Fitting a minibinder to a retrotransposon protein

A tryptophan, with its broad, flat ring, sits on a helix in the site this minibinder is modelled to cover. Around it lie leucines, acidic side chains, a few strands and a loop rich in valine and proline. The target is a putative Ty1-copia subclass retrotransposon protein from Paspalum notatum var. saurae, possibly just one domain of it.

Target sequence: MSYGIHYSGHPAVLEGYSDANWISDDELYATSGYVFMLGGGAVSWRSCKQTILTRSTMEAELAALDTAYVKADWLRELLMDLPVVEKPIPAILMNCDNQTAIAKVNSDKENAKSSRHVRRRVKSVRKMRHSGVISVTYIQTEKNLADPFTKGLSRNVIDIASKEMGLRPI

Starting binder, 85 residues: PPPELRLKGGQSPETLHAIARLRQILSQDPEQARRARRELRALKRAPDGVLRERFTDADGDTYEFDIRKDAAGNASMRATLIDAQ

Computed backbone of the complex, before any changes:
Amino acid sequence: MSYGIHYSGHPAVLEGYSDANWISDDELYATSGYVFMLGGGAVSWRSCKQTILTRSTMEAELAALDTAYVKADWLRELLMDLPVVEKPIPAILMNCDNQTAIAKVNSDKENAKSSRHVRRRVKSVRKMRHSGVISVTYIQTEKNLADPFTKGLSRNVIDIASKEMGLRPI
Amino acid sequence: PPPELRLKGGQSPETLHAIARLRQILSQDPEQARRARRELRALKRAPDGVLRERFTDADGDTYEFDIRKDAAGNASMRATLIDAQ
């Protein structure tokens, strides 16, 4: 008997979600999360502690997005090598719920007042946007699929993954 | 509306499942990822061919991937569980 993943029949859109749970204590690292979806099923997800202290929710969200696009690029490279995938491959739609971070990465305006760390991450994400690897758009916090991965809710994360991903044994 | 990934032969559940499973396995194991990428690139350079390989996920389940292309531009991809413990 073959076991397989059951998809819910959604369009084959490549979507990414990133989020961070910034803690207002400057001595604590934020937790990042990401989820990548194809056709309504999750194909990659992760929860990880950030390795650089951030000083605001915006900075933590930007760091999460900066980490997530590396995984988006990896996914696109895999898809480029698969013969079943027609080219060109569309940009991966990255969903973020921090409007300030979105505005920075979607603008081409100089951000000279930001810290060096922020300027570097904005530059990196802008480069990926300009090259067609990703596009970045807003999603309400309540709809951000990456949120549970920032909260350390292992049981809740499993329940959400099972329901939202459409992945079931056949 | 966001643009869709276009798949040869259309959006079949079998093809989407195989893509998702491969991505999940390779993201967890750099050695298997390097092997898979080498073999996929060889298939990409060939005018036609079949890649049939086994990859094992973090739970110990082994899947046989069958990835094909022909000279006419047709392609298919399938993953079959072959060693469930």
């Amino acid at each position: 008997m073959s076991y397989g993943i059951h998809y819910s029949g959604h369009p084959a859109v490549l979507e990414g979600y990133s989020d961070a749970n910034w803690i207002s204590d400057d001595e604590l690292y934020a937790t990042s999360g990401y989820v990548f979806m194809l056709g309504g099923g999750a194909v990659s997800w992760r929860s990880c502690k950030q390795t650089i202290l951030t000083r605001s929710t915006m900075e933590a969200e930007l760091a999460a997005l900066d980490t997530a696009y590396v995984k988006a690029d990896w996914l696109r490279e895999l898809l480029m090598d698969l013969p079943v995938v027609e080219k060109p491959i569309p940009a991966i739609l990255m969903n973020c719920d921090n409007q300030t971070a979105i505005a920075k990465v979607n603008s081409d305006k100089e951000n000279a007042k930001s810290s060096r760390h922020v300027r570097r991450r904005v530059k990196s994400v802008r480069k990926m946007r300009h090259s067609g690897v990703i596009s970045v758009t807003y999603i309400q916090t309540e709809k951000n699929l990456a949120d549970p991965f920032t909260k350390g809710l292992s049981r809740n994360v499993i329940d959400i993954a099972s329901k939202e991903m459409g992945l079931r044994p056949i | 509306p966001p643009p869709e990934l276009r798949l040869k032969g259309g959006q079949s559940p079998e093809t989407l499942h195989a893509i998702a499973r491969l991505r999940q396995i390779l993201s967890q194991d750099p050695e298997q990822a390097r092997r898979a990428r080498r073999e996929l690139r060889a298939l990409k350079r060939a005018p036609d061919g079949v890649l049939r390989e086994r990859f094992t996920d973090a739970d110990g389940d082994t899947y046989e991937f069958d990835i094909r292309k022909d000279a006419a531009g047709n392609a298919s991809m399938r993953a079959t569980l072959i060693d469930a413990q």

All structures here come from a model, and their effects on binding are predicted, not measured.

The binder's opening loop runs along target Ala12 and Val84 to Glu86. Its first helix lies across target Leu38, Val43, Trp74 and Leu78, its second faces Glu77 and Asp81, and its strands meet Pro83 and Val84. Each trial makes swaps in the best binder so far, called the parent.

Trial 1 is R41Q/L43R, in the binder's second helix. Arg41 forms a salt bridge with target Asp81, and Leu43 grazes target Pro83. The pair is computed to be strongly unfavorable. The model cannot place the variant with confidence, so there are no new contacts to read. Losing a charge pair could matter, as could putting a charge where a leucine may support the fold.

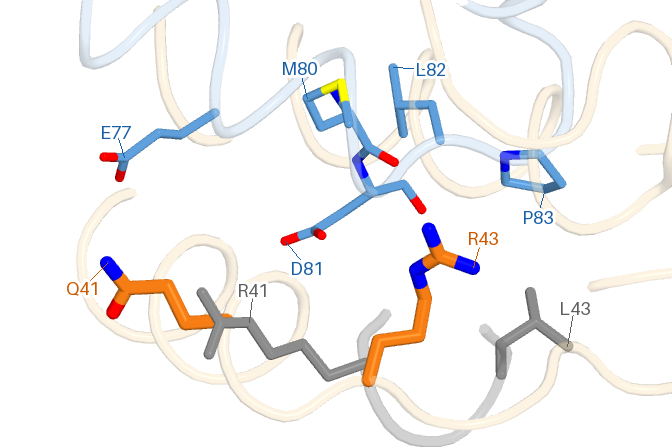
R41Q/L43R overlaid on the parent's pose near target Asp81, Leu82 and Pro83, with old side chains gray, new ones orange and target residues blue. Here and below, any dashes link polar atoms that lie close in one sampled model; the text counts only contacts that most of the models share.

Trial 2, Q24M/K69I, changes Gln24 in the first helix, which rests on target Val43 and Trp45, and Lys69 in the second strand, which lies against target Pro83. This too is computed to be very unfavorable, with no reliable pose. Both swaps trade a polar tip for hydrocarbon or sulfur, so a greasier surface does not seem to be enough here.

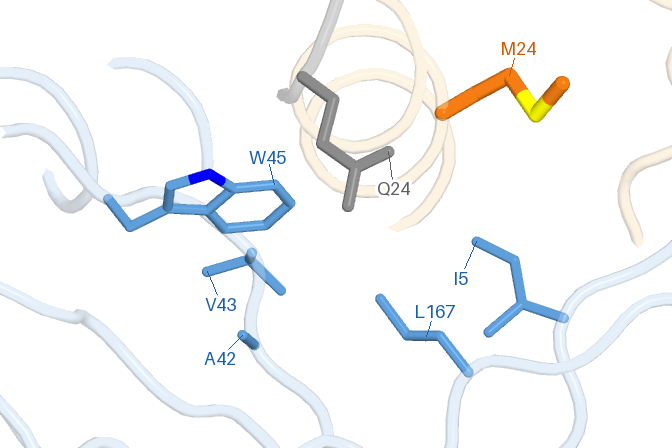
Q24M overlaid on the parent's pose beside target Val43 and Trp45.

In trial 3, H17D/K44Y, the binder gives up His17, which touches target Ile5, and Lys44, which pairs with target Asp81. The computed effect is unfavorable. Asp17 only skims target residues 5 to 7, and Tyr44 finds no lasting partner. Small gains elsewhere apparently fail to cover the lost packing and salt bridge.

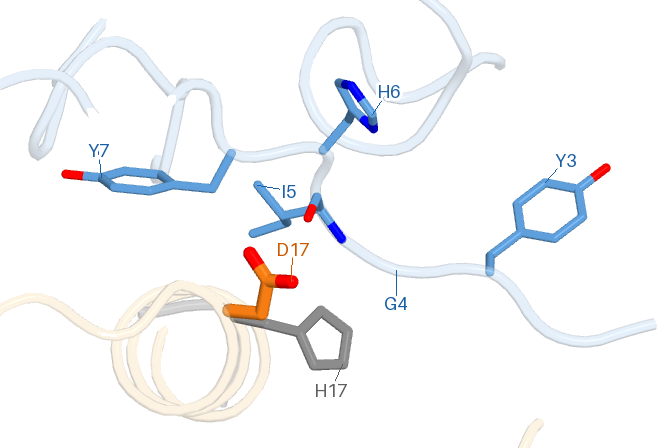
H17D next to target Ile5, His6 and Tyr7.

Trial 4 tries E4K/I19Y. Glu4, in the opening loop, sits on target Pro11, while Ile19, in the first helix, meets target Leu38 and Leu82. The variant is computed to be highly unfavorable. Lys4 keeps the proline contact, and Tyr19 reaches further, adding target Leu78 and Leu79, while binder Gln24 loses target Trp45. A large ring with a hydroxyl may fit poorly among these leucines, though the charge reversal could also be responsible.

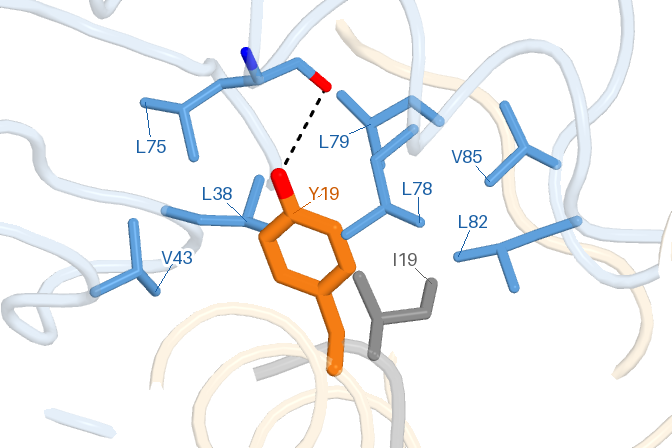
I19Y among target Leu38, Leu78, Leu79 and Leu82.

Trial 5 makes L16A/R37H. Leu16 in the first helix nestles against target Tyr7 and Leu38, and Arg37 in the second lies along target Glu77 and Leu78, forming a salt bridge with the glutamate. Together the swaps are computed to be sharply unfavorable. Ala16 hardly reaches target Leu38, and His37 only brushes target Asp81. Both replacements are probably too short, and histidine is also mostly uncharged.

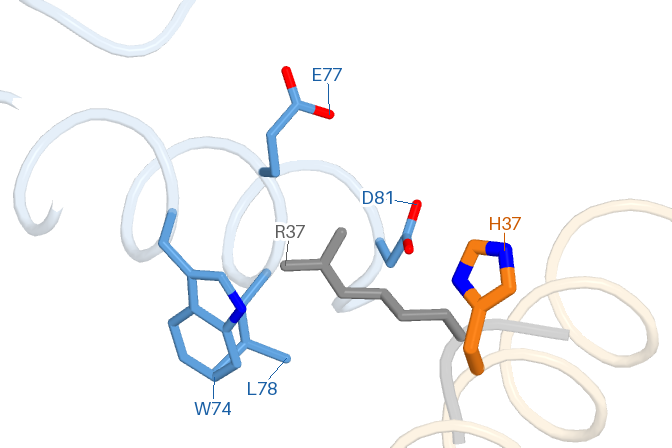
R37H near target Trp74, Glu77, Leu78 and Asp81.

Trial 6 is L22F/K44E. Leu22, in the first helix, lightly touches target Leu78 and Leu82, and Lys44 has its salt bridge to target Asp81. The result is computed to be strongly unfavorable. Neither new side chain holds a contact with the target. Glutamate cannot replace lysine as a partner for an aspartate, and phenylalanine may disturb the binder's own packing.

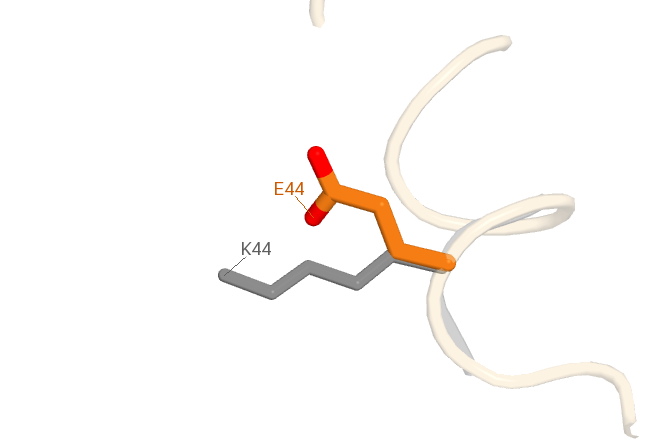
K44E, with the old binder overlaid on the new pose and no target residue near enough to draw.

Trial 7, R21V/S76M, alters two residues at the fringe: Arg21 in the first helix grazes target Ile5, and Ser76 in the third strand grazes target Val84. The change is computed to be very unfavorable, and the pose becomes uncertain. Such faint contacts do not explain so large an effect.

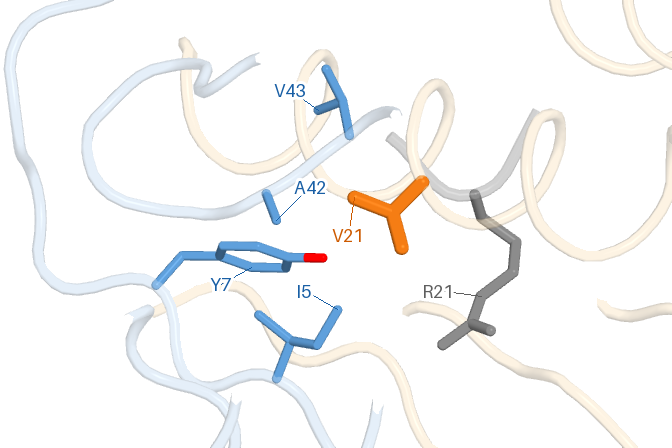
R21V near target Ile5, Tyr7 and Val43.

Trial 8 pairs another swap at Arg21, by target Ile5, with one at Leu81, a third-strand residue with no regular target contact: R21Y/L81M. It is computed to be unfavorable. The binder shifts, bringing Tyr21 to target Leu82 and Met81 to target Leu167. Binder Gln11 loses its hold on target Ala12, and binder Thr15 leaves target Val84. The new arrangement seems a poor trade for the old.

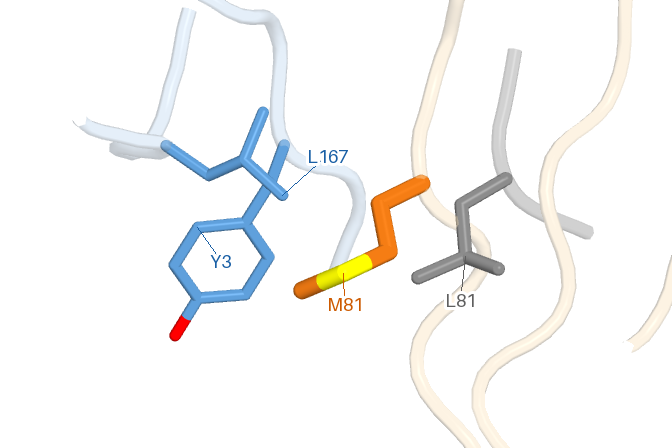
L81M with target Tyr3 and Leu167.

Trial 9 is L5A/I67A. Leu5, in the opening loop, makes a backbone hydrogen bond with target Ala12 and tucks its side chain among target Ala12, Leu38, Leu79 and Val85. Ile67, in the second strand, covers target Pro83. Trimming both is computed to be unfavorable. Ala5 has no stable contact, Ala67 scarcely meets the proline, and the pose moves, with binder Pro2 and Pro3 losing their partners. The leucine plausibly pins down the whole loop.

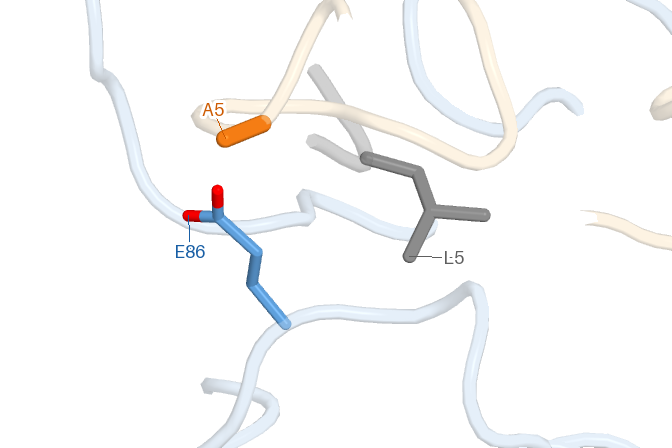
L5A near target Glu86, with the old binder overlaid on the new pose.

Trial 10, R21E/K69L, returns to Arg21, at the edge of target Ile5, and Lys69, on target Pro83. The computed outcome is strongly unfavorable, again without a dependable pose. Both branched hydrophobic replacements for Lys69 have now accompanied that result, although neither was tested alone.

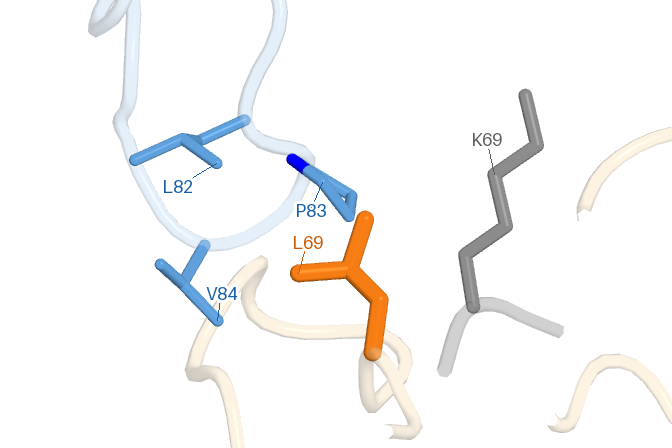
K69L overlaid on the parent's pose by target Leu82, Pro83 and Val84.

Trial 11 changes neighbors in the first helix with A20L/R21N. Ala20 touches target Val43, and Arg21 skims target Ile5. This pair is computed to be highly unfavorable. Leu20 still meets the valine, but Asn21 has no steady partner, the pose shifts, and binder Gln11 comes away from target Ala12. Every variant lacking Arg21 has fared worse, which may point to a role in the binder's own structure, but each carried a second swap.

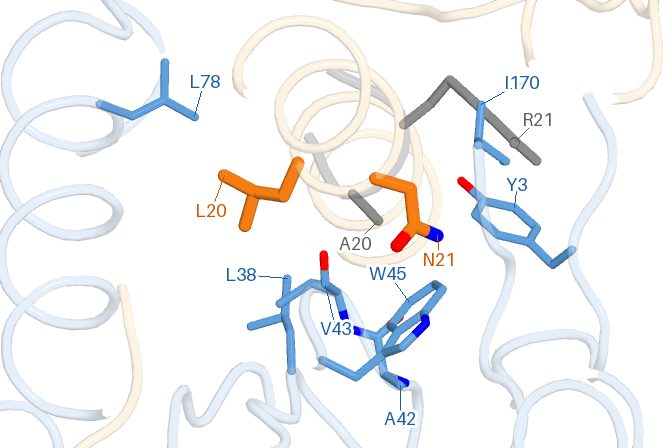
A20L/R21N near target Leu38, Val43 and Trp45.

Trial 12, A20K/Q24R, replaces Ala20, on target Val43, and Gln24, on target Val43 and Trp45. It is computed to be about neutral, so the parent stays. Lys20 hydrogen bonds to the backbone of target Leu38 and Gly39, and Arg24 keeps the old contacts while adding target Leu167. Binder Gln11 and Arg23 lose hydrogen bonds, perhaps cancelling the gains. There appears to be room here for long, flexible side chains with polar tips.

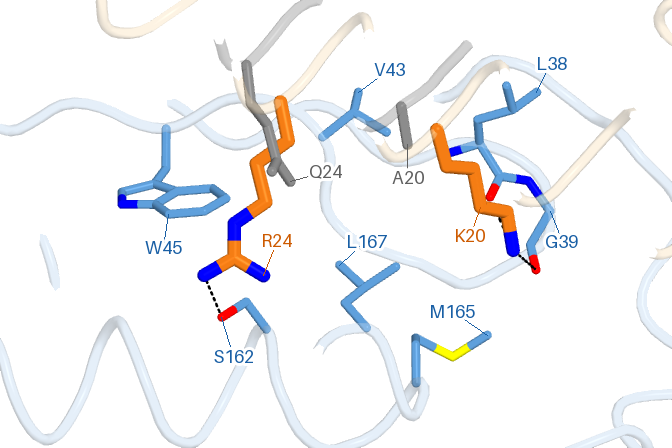
A20K/Q24R with target Leu38, Gly39, Val43, Trp45 and Leu167.

Trial 13 is E4Y/I19V. Glu4 lies on target Pro11, and Ile19 on target Leu38 and Leu82. The pair is computed to be favorable and becomes the new parent. Tyr4 spreads over target Pro11 and Val13, while Val19 keeps only target Leu82. Along the first helix, Leu16 gains target Ala12, Arg23 gains target Leu79 and Leu26 gains target Leu78, though Pro2 and Leu5 in the loop give up some packing. The ring may cover a hydrophobic patch better, and the smaller valine may let the helix settle, but their shares cannot be separated.

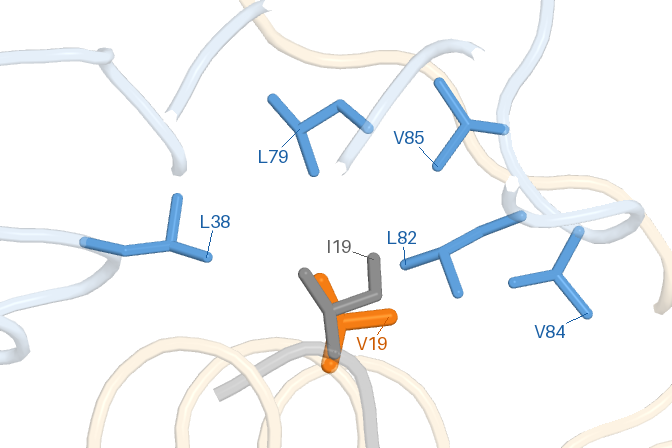
I19V near target Leu38, Leu79 and Leu82.

Trial 14 applies R23Y/A33V to this parent. Arg23, in the first helix, lies among target Val43, Leu75, Leu78 and Leu79, and Ala33, in the second, touches target Trp74. The computed effect is essentially neutral, and the swaps are not kept. Tyr23 reaches target Ser44 and Trp74 and hydrogen bonds to the backbone of target Lys71, but leaves target Leu79. Val33 stays on the tryptophan, and binder Arg37 loses target Leu78. This looks like an even exchange.

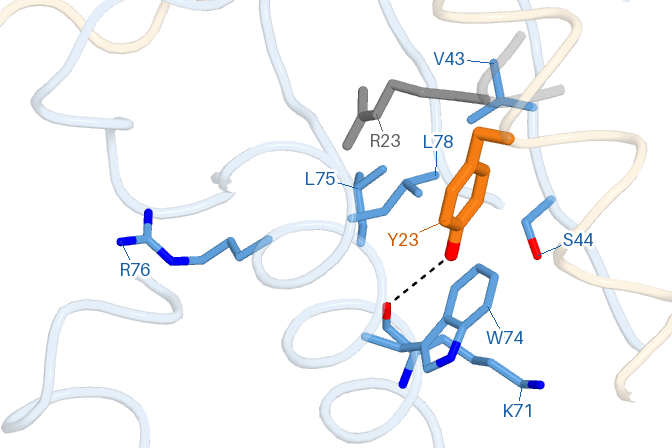
R23Y among target Val43, Lys71, Trp74, Leu75 and Leu78.

In trial 15, L16S/V19Y, Leu16 starts out against target Tyr7, Ala12 and Leu38, and Val19 against target Leu82. The swaps are computed to be strongly unfavorable. Ser16 just grazes target Ser8. Tyr19 touches target Leu38, Leu79, Leu82 and Val85, while binder Arg23 loses target Leu78 and Leu79. As in trial 4, the ring may prop the helix out of place, and as in trial 5, shrinking Leu16 strips away hydrophobic contact.

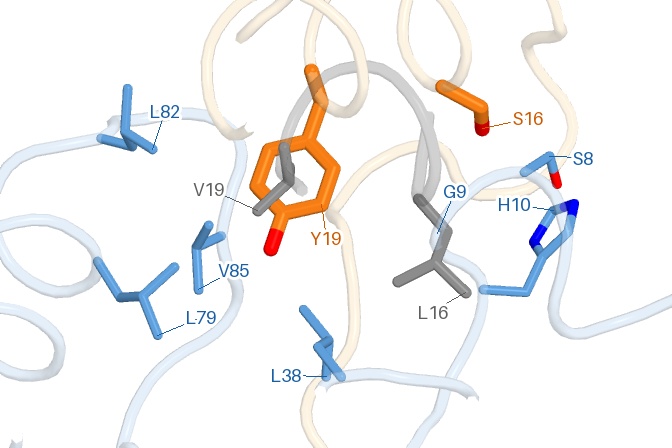
L16S/V19Y near target Ser8, Leu38, Leu79, Leu82 and Val85.

Trial 16 is P2F/A33G. Pro2 has no persistent target contact in this parent, and Ala33 rests on target Trp74. The variant is computed to make little difference and is set aside. Phe2 finds no partner, and Gly33 lets go of the tryptophan, suggesting that this small contact contributes little.

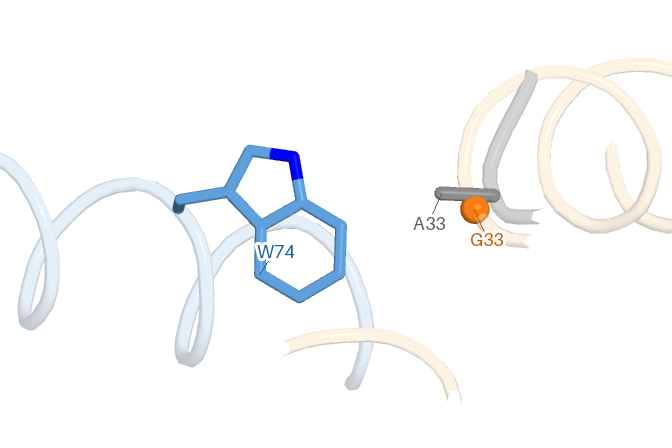
A33G beside target Trp74.

Trial 17 makes Q11G/R23L. Gln11, in the opening loop, no longer has a steady target contact, while Arg23 sits among target Val43, Leu75, Leu78 and Leu79. The change is computed to be favorable, and both swaps pass into the parent. Leu23 keeps the same neighbors, Gly11 stays clear of the target, and binder Ser27 gains target Trp74. Leucine probably suits this oily pocket because it brings no charge to bury. Tyrosine, also uncharged but larger and more polar, gave no net gain in its own pairing. Glycine may also help the loop turn.

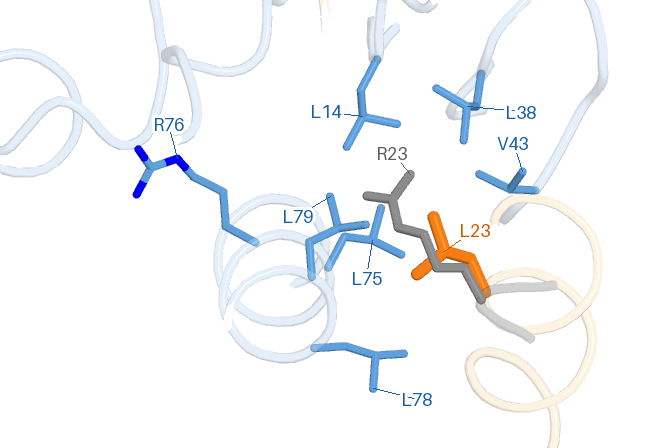
R23L among target Val43, Leu75, Leu78 and Leu79.

Trial 18, R41E/D61E, replaces Arg41, which pairs with target Asp81, and Asp61, a second-strand residue with no regular target contact. It is computed to be roughly neutral, leaving the parent in place. Glu41 puts a like charge near target Asp81, Glu61 makes no lasting contact, and binder Leu43 settles onto target Pro83. The Arg41 salt bridge thus seems dispensable in this parent, which hints that L43R was the costlier swap in trial 1.

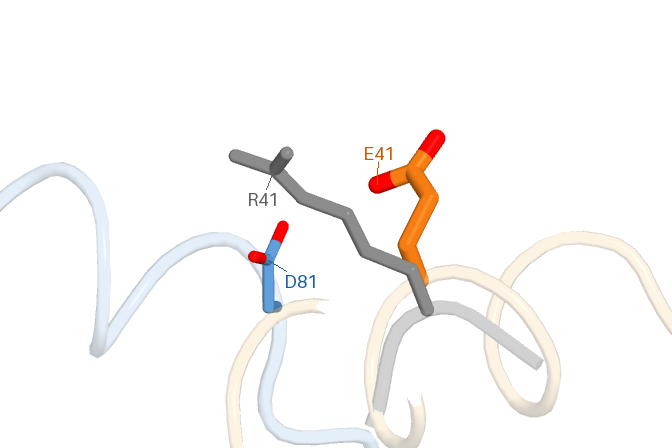
R41E beside target Asp81.

The best design is the one from trial 17, carrying E4Y/Q11G/I19V/R23L. Relative to the start it is computed to be strongly favorable, and its interface is predicted with confidence.

Final binder: PPPYLRLKGGGSPETLHAVARLLQILSQDPEQARRARRELRALKRAPDGVLRERFTDADGDTYEFDIRKDAAGNASMRATLIDAQ

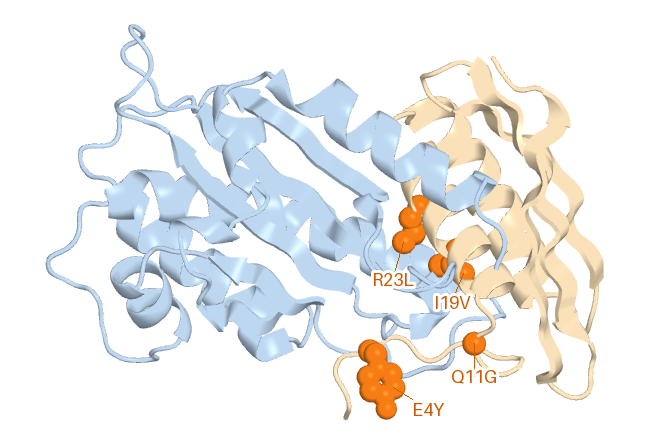
The final complex, with the target pale blue, the binder pale orange and the side chains changed from the start as orange spheres.

The predictions favor a binder that covers the target's hydrophobic surface with side chains of the right size. Binder Leu5 and Leu16 sit against target Ala12 and Leu38, compact Val19 meets target Leu82, and Leu23 fills the space among target Val43, Leu75, Leu78 and Leu79. In the opening loop, aromatic Tyr4 covers target Pro11 and Val13, while the backbone of binder residues 5, 6 and 8 hydrogen bonds to target Ala12, Glu86 and Val84.

Around that core, the predictions favor polar and positive residues. Binder Gln24, Ser27 and Gln28 hydrogen bond to the strand at target Ala42 to Trp45. Binder Arg37 and Lys44 pair with target Asp81, and binder Arg6 with target Glu86, while binder positions 2, 33 and 41 look more forgiving.

The modelled results argue against shrinking binder Leu5 or Leu16, putting tyrosine at position 19, or replacing Arg21, Arg37, Lys44 or Lys69 in the ways tried. Because the swaps came in pairs, each warning is an inference, and the best supported are those that recur with different partners.